User: The target is NACHT, LRR and PYD domains-containing protein 1b allele 3-like, from Myripristis murdjan.

Target sequence: MSGDRHFVDKYRDALIQKVSLVEPVMGELLNRFVIDQEGYNRVMAQRTNQEKMKELYAGPLNACGPDEKDTFYHILNQLEPYLILELKSTK

Starting minibinder: MSEEEEIEETVERLLRNLRREPRRGLRMLRRAARLARLGGAMARIVERVRARAEELPADTRREVRRILA

Here is the predicted structure of the unmutated complex.
């Protein structure tokens, strides 16, 4: 259990540093009911992409299970495909 | 994942929110209903939630039907 991590948890620090299309990602999370409006507003109130991504992980995603994290992964892969490819290729 | 699978997963998640946290789920649904007026994927999601309202507890089901009337 604790040794197996979801992709988005394994690459948390890299995703925080490198995701650039944060607003589109947040919109998709909202529209797919992964997060609610209150969570969306709290994240989007942060100033920088890195601060938004940190708040996303610390707040709305912290309570999410594997289903929600799979959806987050798919959104990232749709919007940031080269970033996802890069992370999959990291050795 | 196909678009159809994404729609169905999204429908399932909204129904789960409606069951587990009705107040939160109903707020999500009200927003979804407003967006559905523009058509597209949200309209399909809302219509499937309407069709499956029988799966919800009675009080929540009534509110869902009122919102989607």
């Amino acid at each position: 259990m604790s040794g197996d991590r979801h992709f988005v948890d394994k690459y948390r620090d890299a995703l925080i540093q490198k995701v650039s299309l944060v607003e589109p990602v947040m919109g998709e999370l909202l529209n797919r009911f992964v997060i609610d409006q209150e969570g969306y507003n709290r994240v989007m109130a942060q100033r920088t992409n890195q601060e938004k991504m940190k708040e996303l992980y610390a707040g709305p995603l912290n309570a999410c299970g594997p289903d929600e994290k799979d959806t987050f992964y798919h959104i990232l892969n749709q919007l940031e495909p080269y970033l996802i490819l890069e992370l999959k290729s990291t050795k | 994942m196909s678009e159809e699978e994404e729609i169905e997963e999204t429908v399932e998640r909204l129904l789960r929110n409606l069951r587990r946290e009705p107040r939160r789920g109903l707020r999500m649904l009200r927003r979804a209903a407003r967006l559905a007026r523009l058509g597209g994927a949200m309209a399909r999601i809302v219509e499937r939630v309407r069709a499956r309202a029988e799966e919800l507890p009675a009080d929540t089901r009534r509110e869902v039907r009122r919102i989607l009337a």

All structures here are predicted, and each binding outcome is computed from them rather than measured.

Tell me whether E6R, R24L and R31K together leave predicted binding better or worse than in the starting design.

Advisor: Far worse, by prediction. In the starting design, binder Glu6 on helix 1 hydrogen-bonds to target Gln78. On helix 2, binder Arg24 forms a salt bridge with target Asp36, while binder Arg31 rests against target Leu30 and hydrogen-bonds to target Asn31 and Gln37. The mutations reverse one charge, remove another and shorten a basic side chain. The mutant has no reliable placement on the target, and the blame cannot be divided among the three.

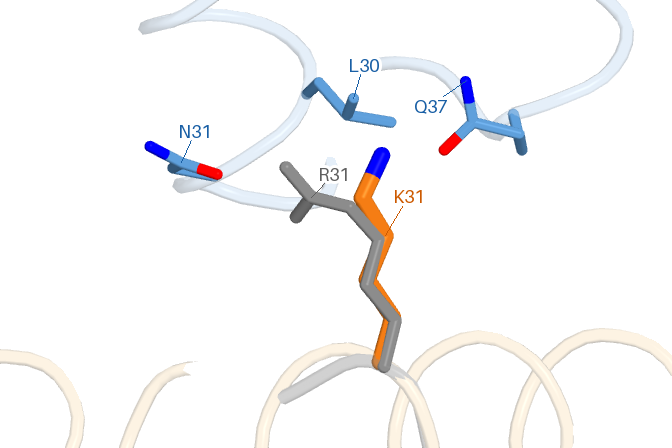
R31K is overlaid on the earlier pose, with the old side chain in gray, the new one in orange and target Leu30, Asn31 and Gln37 in blue. Dashes in these pictures mark polar contacts in a single prediction; the description keeps to bonds found in a majority of the models.

User: True or false: L35F is predicted to cost the binder some of its binding.

Advisor: True, and the predicted loss is large. Binder Leu35, on helix 2, only grazes target Asn31, yet with phenylalanine there the binder finds no convincing pose. Losing so light a contact hardly explains this. The rigid aromatic ring may need more room than the edge of the interface offers.

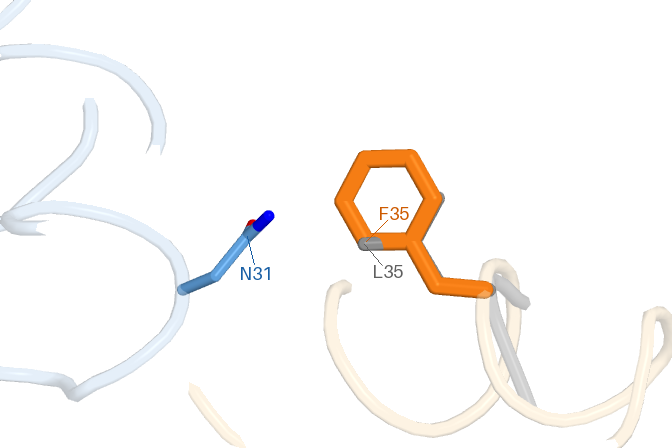
L35F is overlaid on the earlier pose beside target Asn31.

User: Does M42L leave predicted binding intact?

Advisor: No, it is expected to impair binding badly. Binder Met42, on helix 3, lies against target Asn31 and Phe33, whereas the leucine mutant cannot be placed with confidence. Both side chains are hydrophobic, so shape probably matters: branched leucine may not reach where the longer, flexible methionine does.

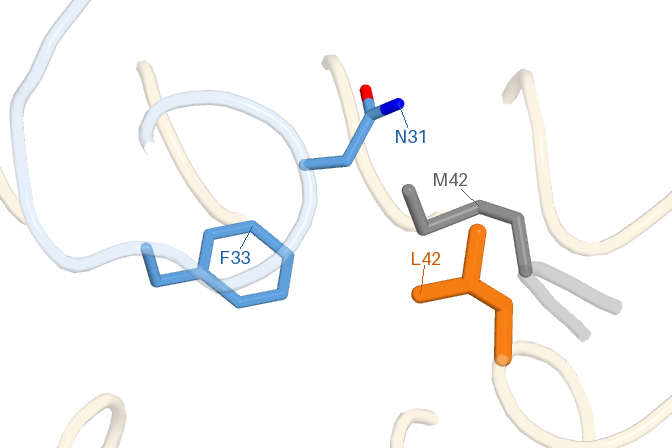
M42L is shown with target Asn31 and Phe33.

User: How does R31H affect the computed thermodynamic favorability of binding?

Advisor: It goes down sharply in the prediction. Binder Arg31 offers a long stem to target Leu30 and a hydrogen-bonding tip to the amides of target Asn31 and Gln37. Histidine is shorter and mostly uncharged, and probably cannot do both jobs. No dependable bound arrangement emerges.

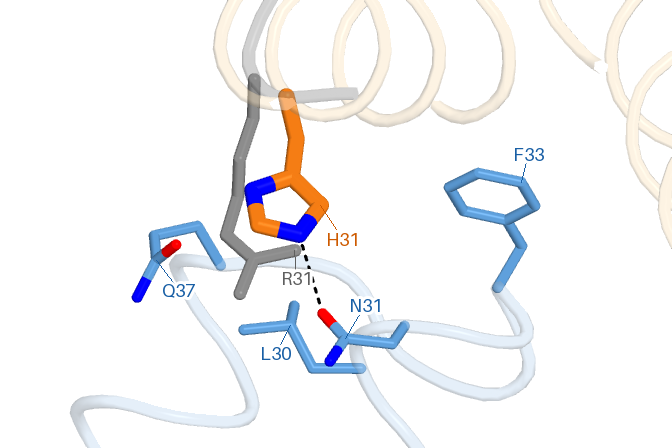
R31H is shown among target Leu30, Asn31, Phe33 and Gln37.

User: Does L14N give better predicted affinity than the running best has?

Advisor: No, much poorer predicted affinity. Binder Leu14, on helix 1, presses against target Phe33, a loop residue also surrounded by binder Thr10, Arg13, Met28, Ala32 and Met42. The mutant's pose is uncertain, but a polar amide in this largely nonpolar pocket would likely give up water without finding hydrogen-bond partners.

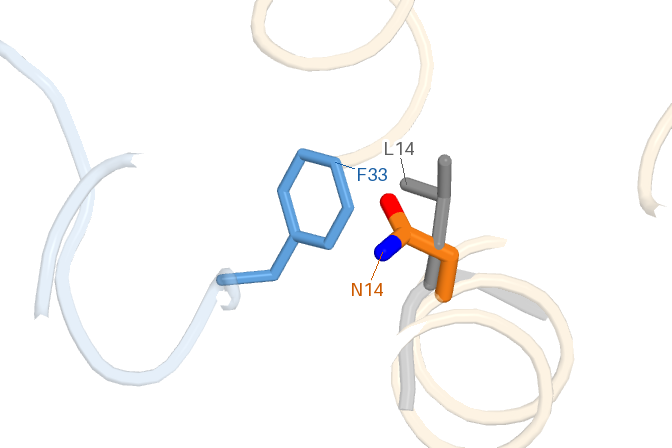
L14N is superimposed on the earlier pose next to target Phe33.

User: Tell me whether L14K leaves modelled binding better or worse than the running best.

Advisor: Much worse, as modelled. The contact between binder Leu14 and target Phe33 gives way to a complex with no clear geometry. Lysine has a hydrocarbon stem, but its charged tip is costly to bury. Together with the asparagine result, this suggests that the position needs a nonpolar side chain.

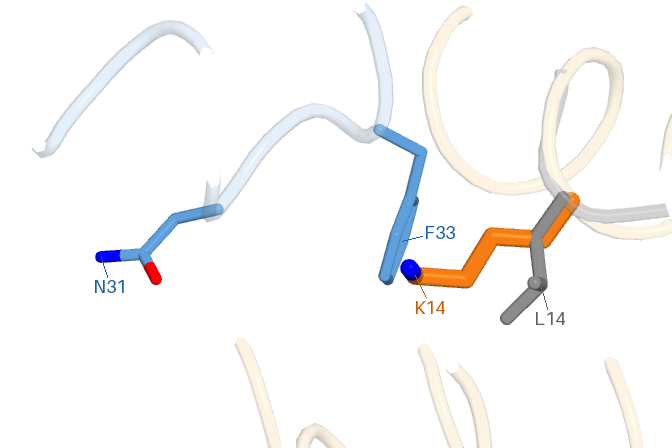
L14K is overlaid on the earlier pose with target Asn31 and Phe33.

User: True or false: combining E6Y, R13Q and L14H would cost some predicted binding.

Advisor: True, much of the predicted binding is lost. Binder Arg13, on helix 1, lies along target Phe33, Val34 and Thr71, hydrogen-bonds to that threonine and to the backbone of target Arg32, and pairs with target Asp67. Glutamine lacks its charge and reach. The mutant also puts a polar ring where binder Leu14 meets target Phe33, and replaces the glutamate bonded to target Gln78. It has no trustworthy pose, and any of these changes could contribute.

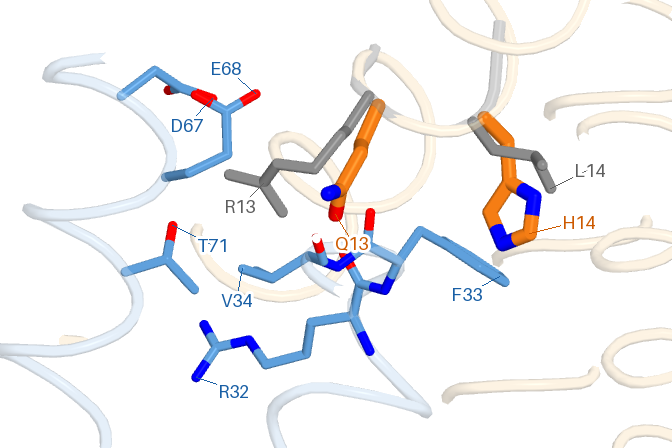
R13Q and L14H are overlaid on the earlier pose with target Arg32, Phe33, Val34, Asp67, Glu68 and Thr71.

User: Is binding expected to stay intact with M28S?

Advisor: No, modelled binding is severely impaired. Binder Met28, on helix 2, sits against target Phe33 and Asp36. Where the serine mutant sits is unclear, but so small and polar a side chain plausibly leaves a gap in the wall around the target's aromatic ring.

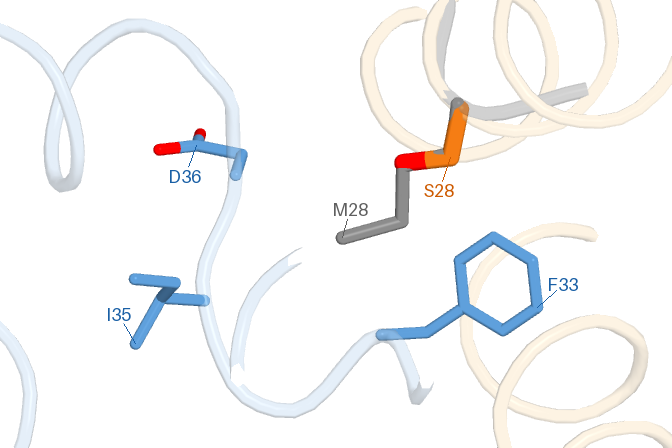
M28S is superimposed on the earlier pose near target Phe33, Ile35 and Asp36.

User: What does R16F do to the predicted thermodynamic favorability of binding?

Advisor: Predicted favorability falls steeply. Binder Arg16, on helix 1, forms salt bridges with target Asp67 and Glu68. The mutant adopts a different pose, in which its Phe16 has no lasting contact with the target. An uncharged ring cannot pair with that acidic patch, which suggests that the arginine helps set the binder's orientation.

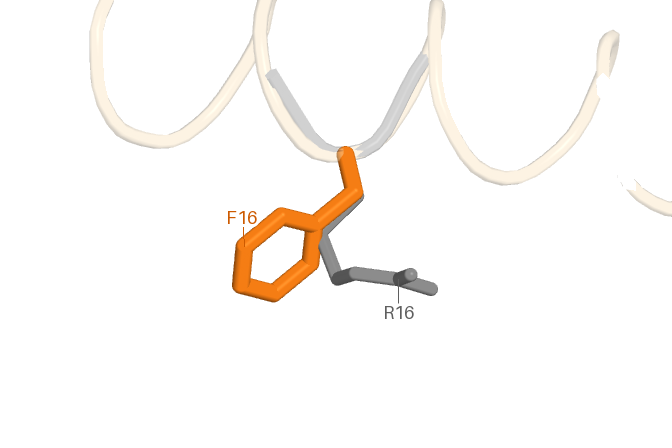
R16F is shown with the old binder laid onto the new pose and no target residue near enough to draw.

User: Do R13S, M28Y and L35S together give better predicted affinity than the running best has?

Advisor: No, computed affinity is far poorer. Serine is too short to replace the links from binder Arg13 to the target's Arg32 backbone, Asp67 and Thr71. Tyrosine puts a bulky ring where binder Met28 fits against target Phe33 and Asp36, and the leucine that brushes target Asn31 shrinks to serine. The complex is poorly defined, and no single mutation can be held responsible.

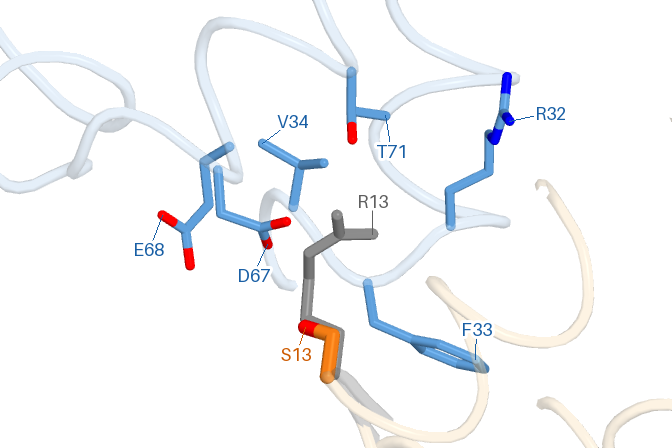
R13S is overlaid on the earlier pose with target Arg32, Phe33, Val34, Asp67, Glu68 and Thr71.

User: Tell me whether I45Q makes predicted binding better or worse.

Advisor: Neither; predicted binding looks about equal. Binder Ile45, on helix 3, only skims target Phe33, and glutamine makes no consistent target contact. Elsewhere, binder Arg16 loses its salt bridge to target Glu68. Position 45 seems peripheral enough to accept a polar residue. The mutation is not kept, so the starting design remains the running best.

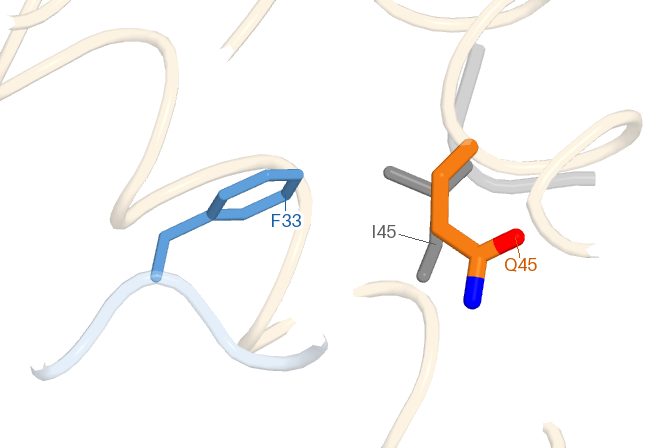
I45Q is shown beside target Phe33.

User: True or false: R31K on its own would cost some predicted binding.

Advisor: True, the predicted loss is large. Lysine keeps the positive charge of binder Arg31, yet the mutant has no well-defined pose. Since histidine also fares badly, the likely requirement is arginine's length and broad guanidinium group, which let it lie on target Leu30 while bonding to target Asn31 and Gln37. This mutation could account for the first mutant's result, though that does not clear E6R or R24L.

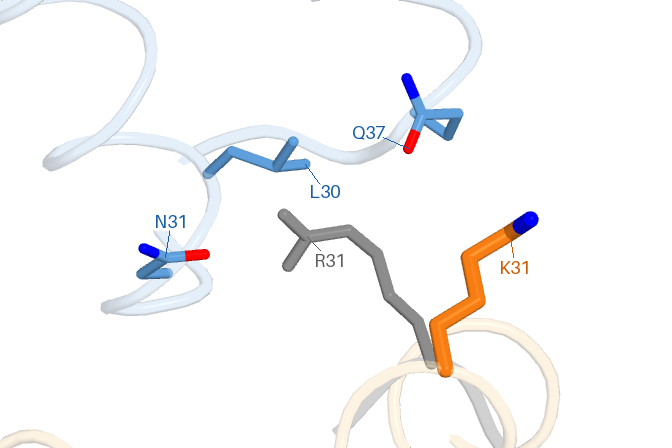
R31K is superimposed on the earlier pose with target Leu30, Asn31 and Gln37.

User: Does V11A leave modelled binding intact?

Advisor: Yes, and it is predicted to improve it. Neither valine nor alanine at this helix 1 position keeps in contact with the target, so the contacts do not explain the gain. Alanine favors helices more than valine does, and might steady the segment carrying binder Thr10, Arg13 and Leu14. V11A is carried forward in the new running best.

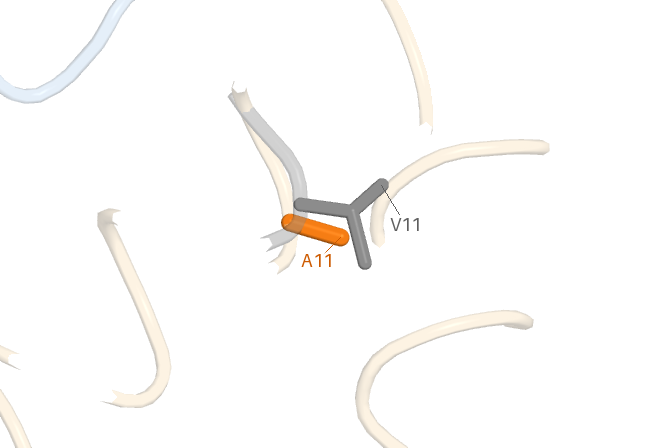
V11A is shown with no target residue close enough to draw.

User: How is the computed thermodynamic favorability of binding affected by E6I?

Advisor: It drops a long way in the prediction. In the running best, which now carries V11A, binder Glu6 no longer holds a stable contact with the target. Even so, the isoleucine mutant cannot be positioned reliably. No lost contact accounts for this, and the mutation is set aside.

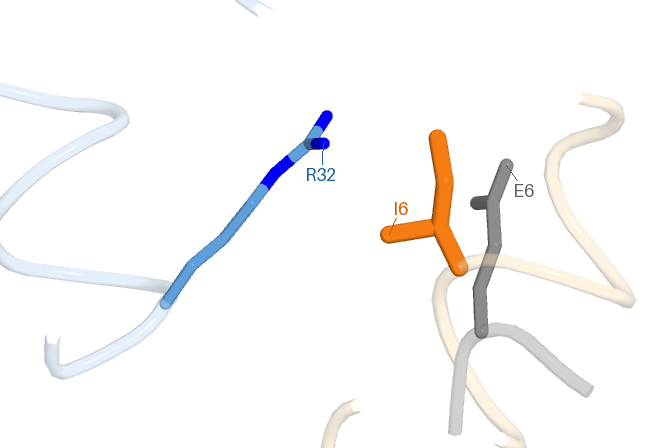
E6I is shown near target Arg32.

User: Does N17I give better predicted affinity than the running best has?

Advisor: Yes, better predicted affinity. Binder Asn17, on helix 1, hydrogen-bonds to the backbone of target Phe33. Isoleucine gives up that bond and just brushes the same residue, while binder Arg13 gains a salt bridge with target Glu68. The benefit may come from that pairing or from a less polar rim around the target's ring. N17I joins V11A in the running best.

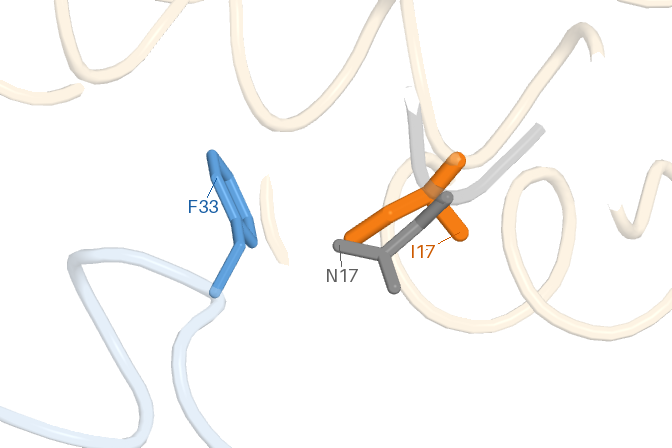
N17I is shown next to target Phe33.

User: Tell me whether T10Y leaves predicted binding better or worse than the running best.

Advisor: Far worse, according to the prediction. Binder Thr10, on helix 1, is tucked against target Arg32 and Phe33. With tyrosine there, no credible pose appears. The large ring probably crowds a place where the helix runs close to the target.

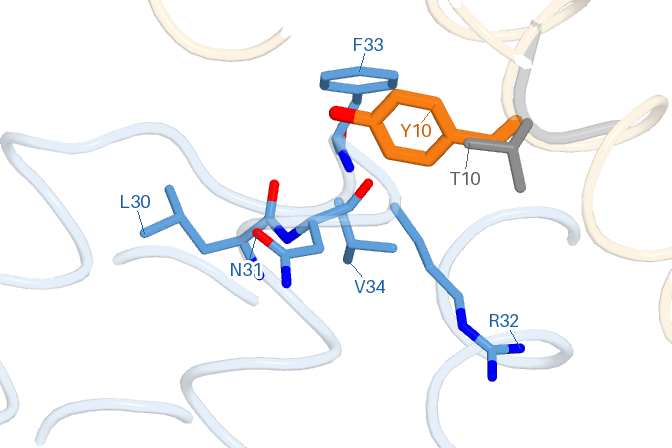
T10Y is overlaid on the earlier pose with target Leu30, Asn31, Arg32, Phe33 and Val34.

User: True or false: E6Y, R13Y and R31Y together would cost some predicted binding.

Advisor: True, predicted binding falls heavily. In the running best, binder Glu6 only lightly meets target Arg32 and Gln78. Binder Arg13 lies against target Phe33 and Val34, pairs with target Glu68, and hydrogen-bonds to the target's Thr71 and Arg32 backbone. Binder Arg31 rests on target Leu30 and bonds to target Asn31. The mutant's placement is unresolved. Losing the arginines' charge and flexible reach is a plausible cause, although none of the tyrosines is tested alone.

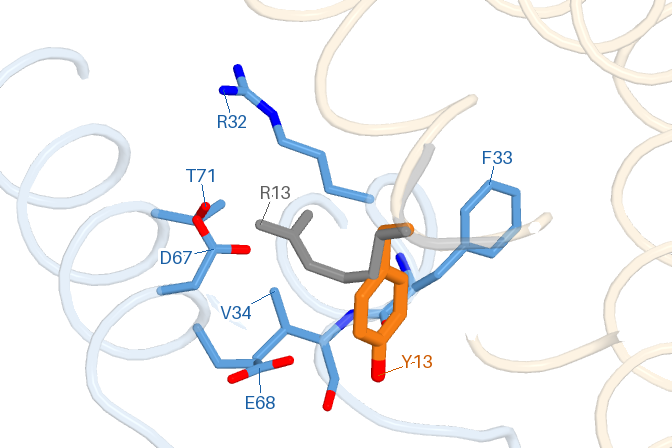
R13Y is superimposed on the earlier pose with target Arg32, Phe33, Val34, Asp67, Glu68 and Thr71.

User: Does the combination of E6I, T10S and A41R leave predicted binding intact?

Advisor: Yes, and predicted binding improves. Binder Ile6 now leans on target Arg32. Binder Ser10 keeps threonine's contact with target Phe33 but not the one with target Arg32. On helix 3, where Ala41 has no persistent target contact, binder Arg41 reaches a salt bridge with target Glu28, despite coming near the like charge of target Arg32.

No one mutation can take the credit. E6I alone is strongly unfavorable in an earlier background, so its effect appears to depend on the rest of the binder; perhaps the smaller Ser10 makes room for it. All three are carried forward.

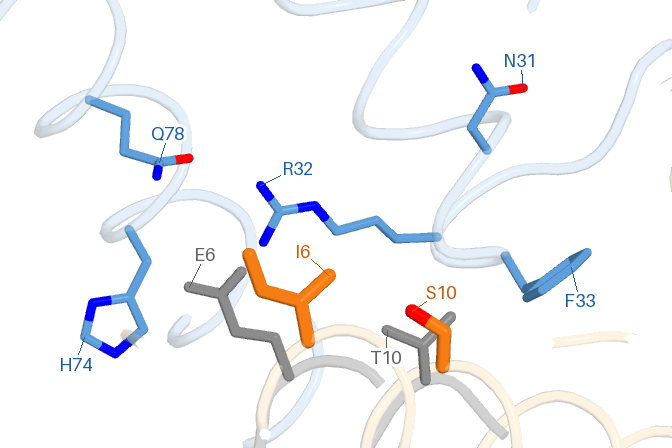
T10S and E6I are shown with target Asn31, Arg32, Phe33, His74 and Gln78.

User: Which design is best overall?

Advisor: The one carrying E6I, T10S, V11A, N17I and A41R. It is predicted to bind far better than the starting design, and its interface is modelled with confidence.

Final sequence: MSEEEIIEESAERLLRILRREPRRGLRMLRRAARLARLGGRMARIVERVRARAEELPADTRREVRRILA

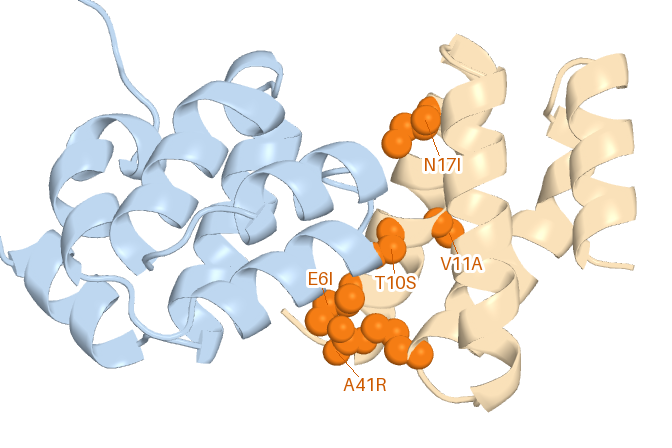
The whole final complex is shown with the target in pale blue, the binder in pale orange and the side chains that differ from the start as orange spheres.

User: What does this target want from a binder?

Advisor: The predictions favor a snug, mostly nonpolar pocket around target Phe33, built from all three helices. Binder Leu14, Met28 and Met42 line it, with Ser10, Ala32 and Ile45 alongside. Position 14 appears to need a hydrophobic side chain, positions 28 and 42 do best with flexible methionine among the residues tried, and position 10 suits something small. Position 45 is more forgiving.

Around the pocket, the predictions favor arginines. Binder Arg13 and Arg16 face target Asp67 and Glu68, and binder Arg31 spans target Leu30, Asn31 and Gln37. Binder Arg24 and Arg41 pair with target Asp36 and Glu28, respectively. Single mutations support the need for binder Arg16 and Arg31, while the case for the others rests on contacts and combined mutations. Binder Ala11 and Ile17 each improve predicted binding with little or no direct contact, and binder Ile6 is favored only in the final combination.

The predictions argue against polar or charged residues at binder position 14, serine at 28, and aromatic rings at 10, 16 or 35. They also warn against assuming that a similar side chain will do, since both M42L and R31K sharply reduce predicted binding.